# A nanobody against a YciI family protein

The surface covered in this design run was a largely helical patch on a YciI family protein from the Acinetobacter calcoaceticus/baumannii complex. It mixed nonpolar side chains with acidic residues and glutamines. The binder was a nanobody, a single antibody domain with three variable loops, CDR1 to CDR3.

Target sequence: MYVINLTYNKPMSEVNALFDVHIEWVQKYLDNGIFIAAGSKSPRNGGVILTKSIPSEELDQILMEDPYQQVADYLVINVDITLVNEGFSELNRI

Starting nanobody: QVQLQESGGGLVQAGGSLRLSCAASGSFTSPYTMGWYRQAPGKQREFVAISTSSITYAAGSVKGRFTISRDNAKNTVYLQMNSLEPEDTAVYYCNVFYNKKDYWGQGTQVTVSA

Structure prediction before any mutation:
């Protein structure tokens, strides 16, 4: 699983201007099953996207399509999920 | 290096149309984003429209009136502006985002008279 941390590097006016097109990109990859979940951070200085395991080159191409490339920094953490709560067994080895 | 050449600005009556063009020069070896921004006197630069490799989008203030399109073979982006209003008067800037870097054109003036 990838944990993708976005941190805004531009004023919120620029970030907000691109919000709707960023959400269209997020929804595209939620719909095709590559993205598991996405949400805003608290405090609100960015967002987090959870993805299933895919080749890193494929992830890089997907991230480069994100309009938020212009307004955010990305930190990508690759996690091997091996311990899961019984109610969330679908996260195992994702 | 990326260099941008904008064209198509000018003076137009309200209700009229203009088409802006921006040609990008350079060797693109990875995906890049093209877009349009504008700045009216005394205001901050404002997002207008964007074209990524998979998405096109126009800001809510111009949606339905402005359409972005892109010719990847020519590395050229277009902004079709219809039903122009005096509030659309601004300098319009082409933007390219490539390899974590923004490139900006010099801008083209659009003036919409009543």

Residues are numbered sequentially along each chain, without an antibody numbering scheme. All structures here were predicted, and every verdict on binding was computed from them rather than measured.

At each step, a script introduced one or more mutations into the working design, the best nanobody up to that point. The starting nanobody had no reliably predicted position on the target.

## The CDR1 and CDR2 loops

Step 1. With Ser53Gln + Tyr57Asp in CDR2, the binder ranked below the working design in predicted binding. Neither version had a dependable placement, so contacts could not explain the drop, and it could not be assigned to either mutation alone.

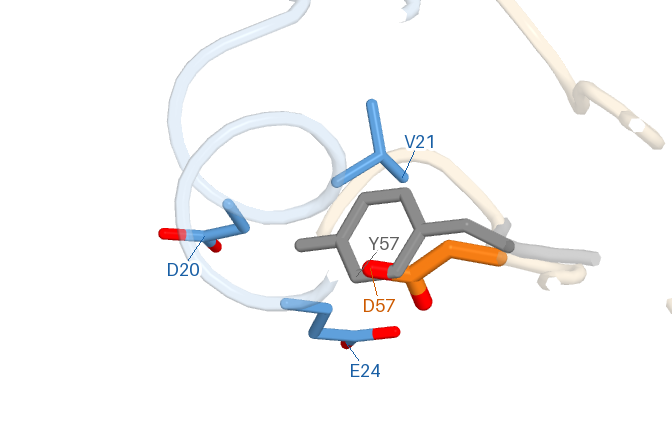
Tyr57Asp is shown near the target's Asp20, Val21 and Glu24, with the old side chain gray, the new one orange and target residues blue, as in all the close-ups. These views use one predicted model apiece and draw its polar contacts as dashes; the text counts only contacts that most of the models share.

Step 2. The binder with Ser30Asn in CDR1 roughly matched the working design in modelled binding. One small polar side chain replaced another, and the placement remained uncertain. The mutation was not kept.

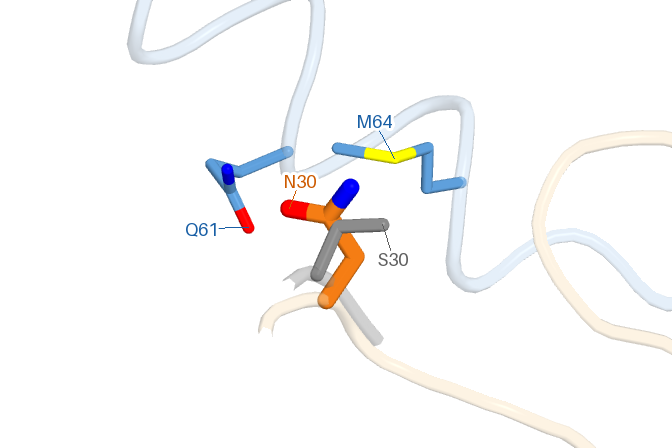
Ser30Asn is shown with the target's Gln61 and Met64.

Step 3. Ser54Ile, within CDR2, was predicted to disfavor binding. It exchanged a small hydroxyl-bearing side chain for a branched hydrocarbon, but with no trustworthy complex before or after, the cause remained unknown. Ser54 stayed.

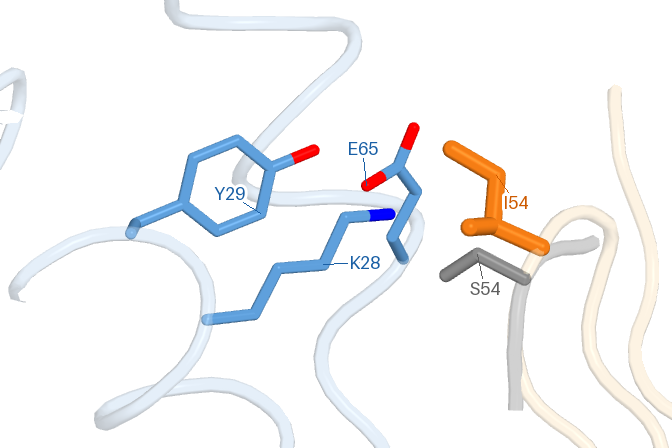
Ser54Ile is shown with the target's Lys28, Tyr29 and Glu65.

Step 4. Thr52Ile in CDR2 was evaluated next, and the result was a far tighter predicted binder than the working design. The nanobody now took up a well-defined position, with Ile52 resting against the target's Gln69.

Threonine and isoleucine both branch close to the backbone, but isoleucine is larger and has no hydroxyl. It may have offered a better-fitting nonpolar surface to the carbon portion of the glutamine side chain. Thr52Ile was carried forward.

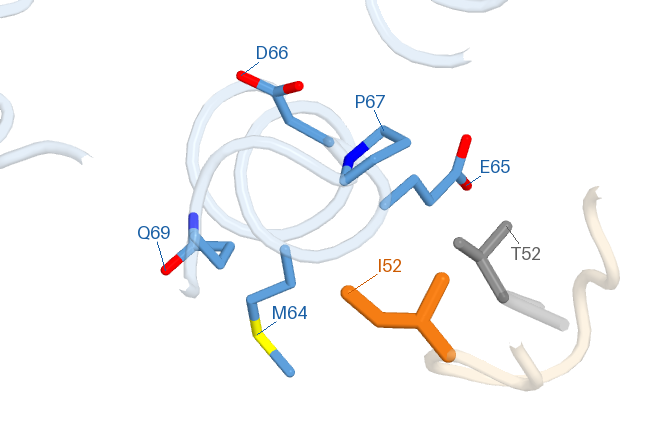
Thr52Ile is shown with the target's Met64, Glu65, Asp66, Pro67 and Gln69.

Step 5. As a result of Ile55Pro + Tyr57Leu in CDR2, much of the predicted affinity was lost. In the working design, Ile55 lay against the target's Glu65. Tyr57 contacted the target's Val21, Trp25 and Pro67 and made a hydrogen bond to the backbone of Glu65.

The variant could no longer be placed reliably. Proline restricts a loop's backbone, while leucine has neither tyrosine's ring nor its hydroxyl, so either mutation could have been responsible. Both were discarded.

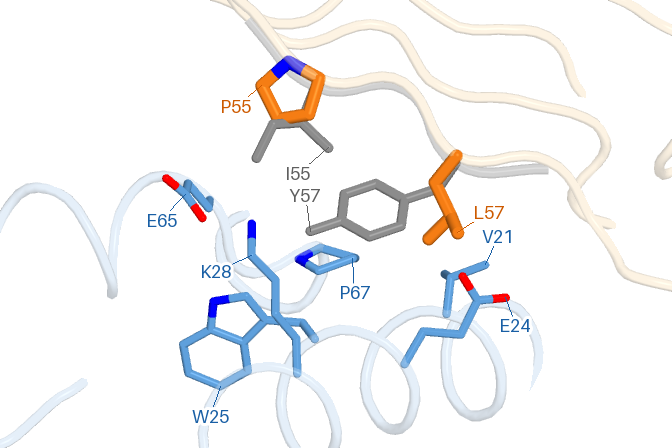
Tyr57Leu + Ile55Pro is laid onto the earlier design's pose, with the target's Val21, Trp25, Glu65 and Pro67 among the residues drawn.

Step 6. With Pro31Lys in CDR1, the binder ranked alongside the working design in predicted binding. Pro31 had touched the target's Met64. Lysine kept that contact and added a hydrogen bond to the target's Gln61, while the binder's Asp102 gained one to the target's Gln70.

The extra bonds brought no clear benefit, perhaps because exposed polar groups already bond well to water. Pro31 was retained.

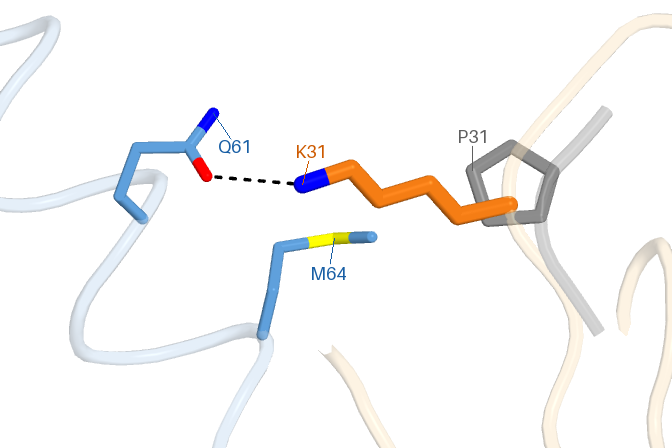
Pro31Lys is shown with the target's Gln61 and Met64.

Step 7. The binder with Ile55Phe in CDR2 was predicted to underperform the working design. Both side chains lay against the target's Glu65, and the hydrogen bond from the binder's Asp102 to the target's Gln70 appeared here too. The contacts therefore did not explain the decline, although a bulky, rigid ring may have fitted poorly beside the glutamate. Ile55 stayed.

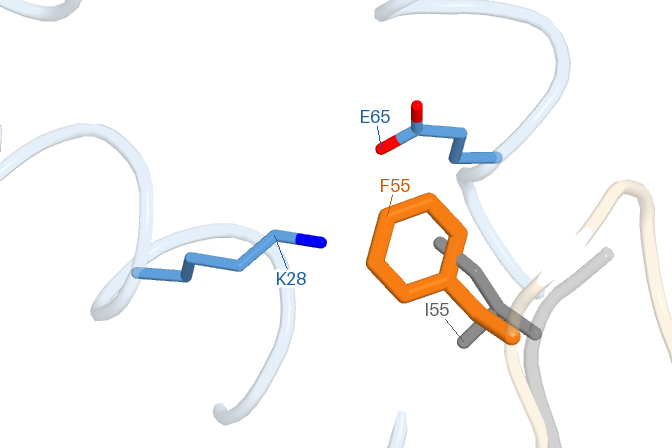
Ile55Phe is shown with the target's Lys28 and Glu65.

Step 8. Tyr57Glu, within the CDR2 binding surface, strongly disfavored binding in the prediction. Tyrosine had touched the target's Val21, Trp25 and Pro67 and bonded to the Glu65 backbone, whereas the glutamate variant had no credible placement. Made alone, this mutation showed that the design was sensitive to position 57 itself. A carboxylate probably made a poor substitute for a ring among those nonpolar neighbors, and it was rejected.

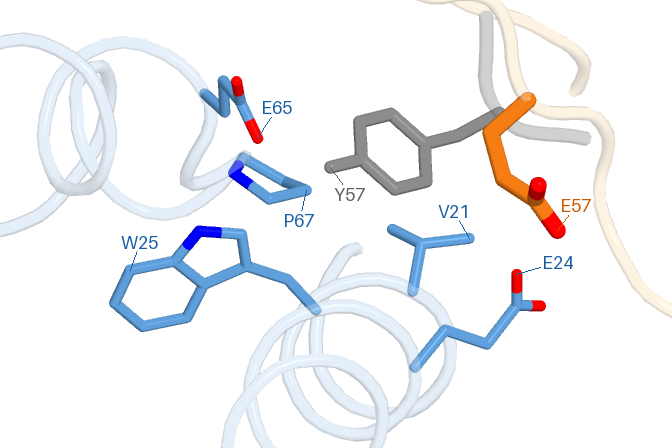
Tyr57Glu is laid onto the earlier design's pose, with the target's Val21, Glu24, Trp25, Glu65 and Pro67.

Step 9. When Tyr57Lys was evaluated, the result was a far looser predicted binder than the working design. The defined complex disappeared again, and with it the tyrosine's contacts. Lysine might have seemed a good match for the target's nearby glutamates, but both charges had now fared badly. This suggested that the missing tyrosine mattered more than the sign of the charge, and Tyr57 remained.

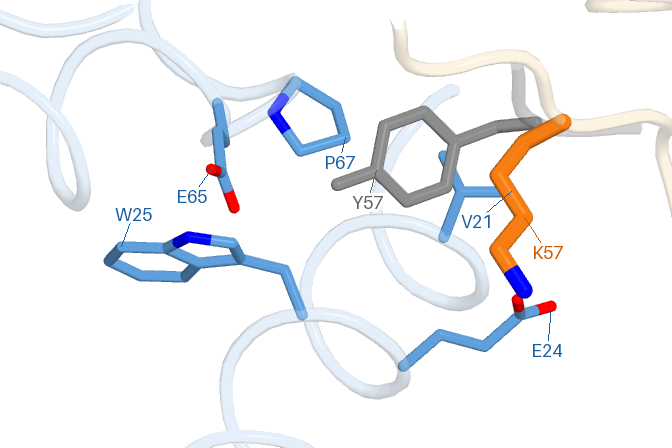
Tyr57Lys is laid onto the earlier design's pose, with the target's Val21, Glu24, Trp25, Glu65 and Pro67.

Step 10. As a result of Ile55Val + Ala58Tyr in CDR2, predicted affinity was gained. Valine, one carbon smaller than isoleucine, kept the contact with the target's Glu65. Ala58 had grazed the target's Val21 and Glu24, and Tyr58 only brushed Val21.

Elsewhere in the loop, the binder's Ser53 came to rest against the target's Met64 and Glu65, which suggested that CDR2 had settled more closely onto the surface. Neither mutation was tried alone, so the credit belonged to the pair, and both entered the working design.

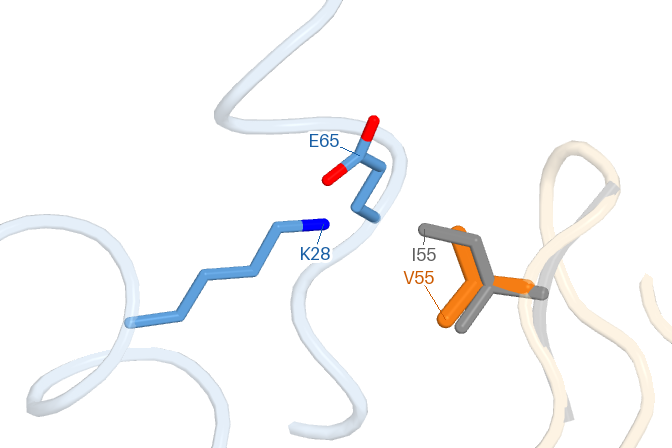
Ile55Val is shown with the target's Lys28 and Glu65.

## CDR3 and the CDR2 contact surface

Step 11. With Asp102Leu in CDR3, the binder ranked about level with the working design in modelled binding. Asp102 had made a hydrogen bond to the target's Gln70, but it also sat close to the like charge of the target's Glu14.

Leucine removed that possible repulsion and leaned against Gln70 without the hydrogen bond, while the binder's Ile50 lost contact with the target's Pro67. The gains and losses may have cancelled, and Asp102 was kept.

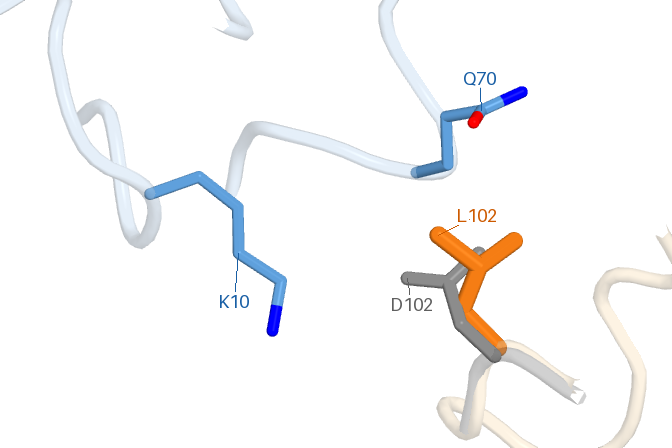
Asp102Leu is shown with the target's Lys10 and Gln70.

Step 12. The binder with Thr56Ser in CDR2 essentially matched the working design in predicted binding. Neither side chain made a persistent contact with the target, which probably explained why removing a methyl group mattered so little. Thr56 stayed.

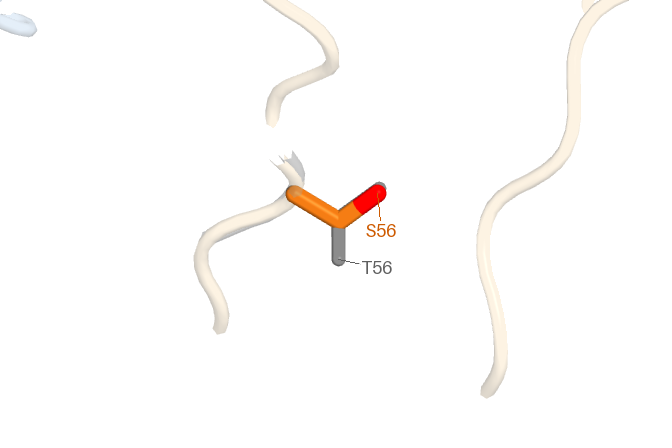
Thr56Ser is shown with no target residue close enough to be drawn.

Step 13. Tyr57Gly, within CDR2, was predicted to disfavor binding heavily. In this working design, the tyrosine touched the target's Glu24 as well as Val21, Trp25 and Pro67, and still bonded to the Glu65 backbone. With glycine, the nanobody had no dependable position.

Glycine added neither charge nor bulk, which supported the inference that losing tyrosine's interactions was the main cost, though added loop flexibility could have contributed. The mutation was dropped.

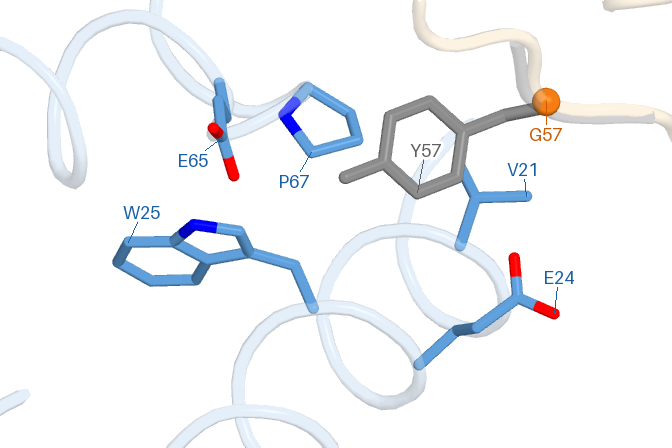
Tyr57Gly is laid onto the earlier design's pose, with the target's Val21, Glu24, Trp25, Glu65 and Pro67.

Step 14. Tyr57Ile was evaluated next, and it gave a much looser predicted binder than the working design, again without a reliable complex. Nonpolar character alone was evidently insufficient. Isoleucine could offer neither a broad, flat ring to the patch around the target's Trp25 nor a side-chain hydrogen bond to the Glu65 backbone. No other aromatic residue was tried here, so the roles of ring and hydroxyl remained unseparated. Tyr57 was retained.

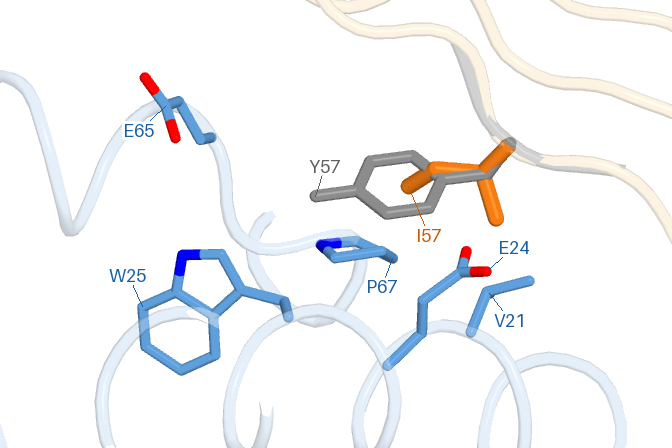
Tyr57Ile is laid onto the earlier design's pose, with the target's Val21, Glu24, Trp25, Glu65 and Pro67.

Step 15. As a result of Tyr58Phe + Phe97Ile, in CDR2 and CDR3 respectively, a large share of predicted affinity was lost. Position 58 brushed the target's Val21 with either ring. Phe97 had spanned the target's Gln69 and Gln70, whereas isoleucine reached only Gln70.

The binder's Tyr37 gained a hydrogen bond to Gln70, and its Asp102 was no longer close to the target's Glu14, but neither change made up the deficit. Reduced coverage of the glutamines was a plausible cause, although the missing hydroxyl at position 58 could not be ruled out. Neither mutation was kept.

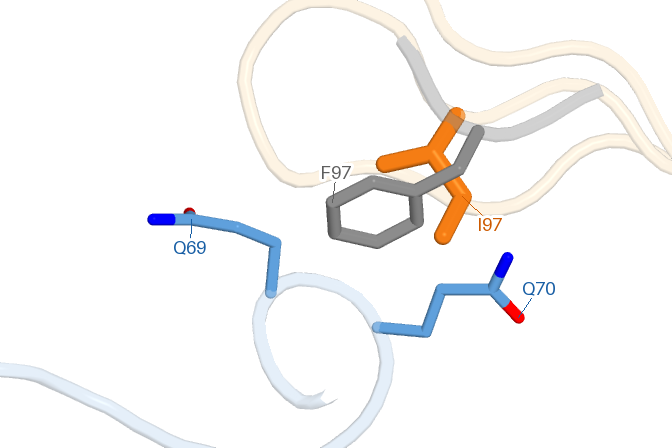
Phe97Ile is shown with the target's Gln69 and Gln70.

Step 16. With Ile50Leu in CDR2, the binder ranked above the working design in predicted binding. Both side chains lay against the target's Pro67, so the contacts alone did not explain the gain. Leucine has the same atoms as isoleucine but branches farther from the backbone, which may have let it fit the proline ring more comfortably. Ile50Leu was carried forward.

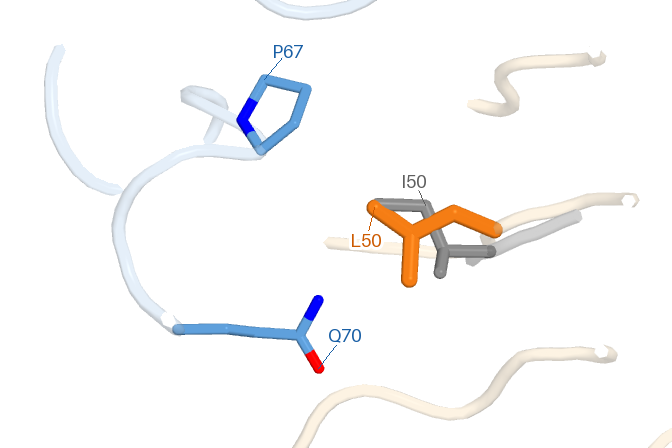
Ile50Leu is shown with the target's Pro67 and Gln70.

## The whole interface

The best design combined Ile50Leu + Thr52Ile + Ile55Val + Ala58Tyr, all in CDR2. It ranked far above the starting nanobody in predicted binding, and its interface was modelled with confidence.

Final nanobody: QVQLQESGGGLVQAGGSLRLSCAASGSFTSPYTMGWYRQAPGKQREFVALSISSVTYYAGSVKGRFTISRDNAKNTVYLQMNSLEPEDTAVYYCNVFYNKKDYWGQGTQVTVSA

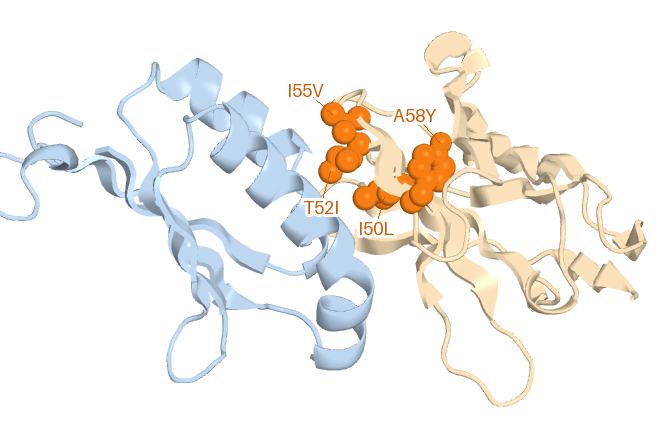
The whole final complex is shown with the target pale blue, the binder pale orange and the side chains that differ from the start as orange spheres.

Above all, the predictions favored tyrosine at binder position 57, covering the target's Val21, Glu24, Trp25 and Pro67 and bonding to the Glu65 backbone. Around it they favored medium-sized nonpolar side chains: Ile52 against the target's Met64, Glu65 and Gln69, and Leu50 against Pro67. Val55 beside the target's Glu65 was favored together with Tyr58, and the binder's Ser53 added contact with Met64 and Glu65.

Outside CDR2, the model placed the binder's Phe97 across the target's Gln69 and Gln70. In the framework, Phe47 covered the target's Leu18 and Val21, and Lys63 formed a salt bridge with Glu24, though neither binder position was varied. The substitutions tried at binder positions 30, 31, 56 and 102 made little predicted difference, even the one that removed the negative charge near the target's Glu14.

The predictions argued against charged, aliphatic or glycine replacements for Tyr57, against phenylalanine at 55, and against combining Tyr58Phe with Phe97Ile. Less firmly, they disfavored isoleucine at 54. Overall, they favored keeping the aromatic contacts and fitting compact nonpolar side chains to the target's stretch from Met64 to Gln70.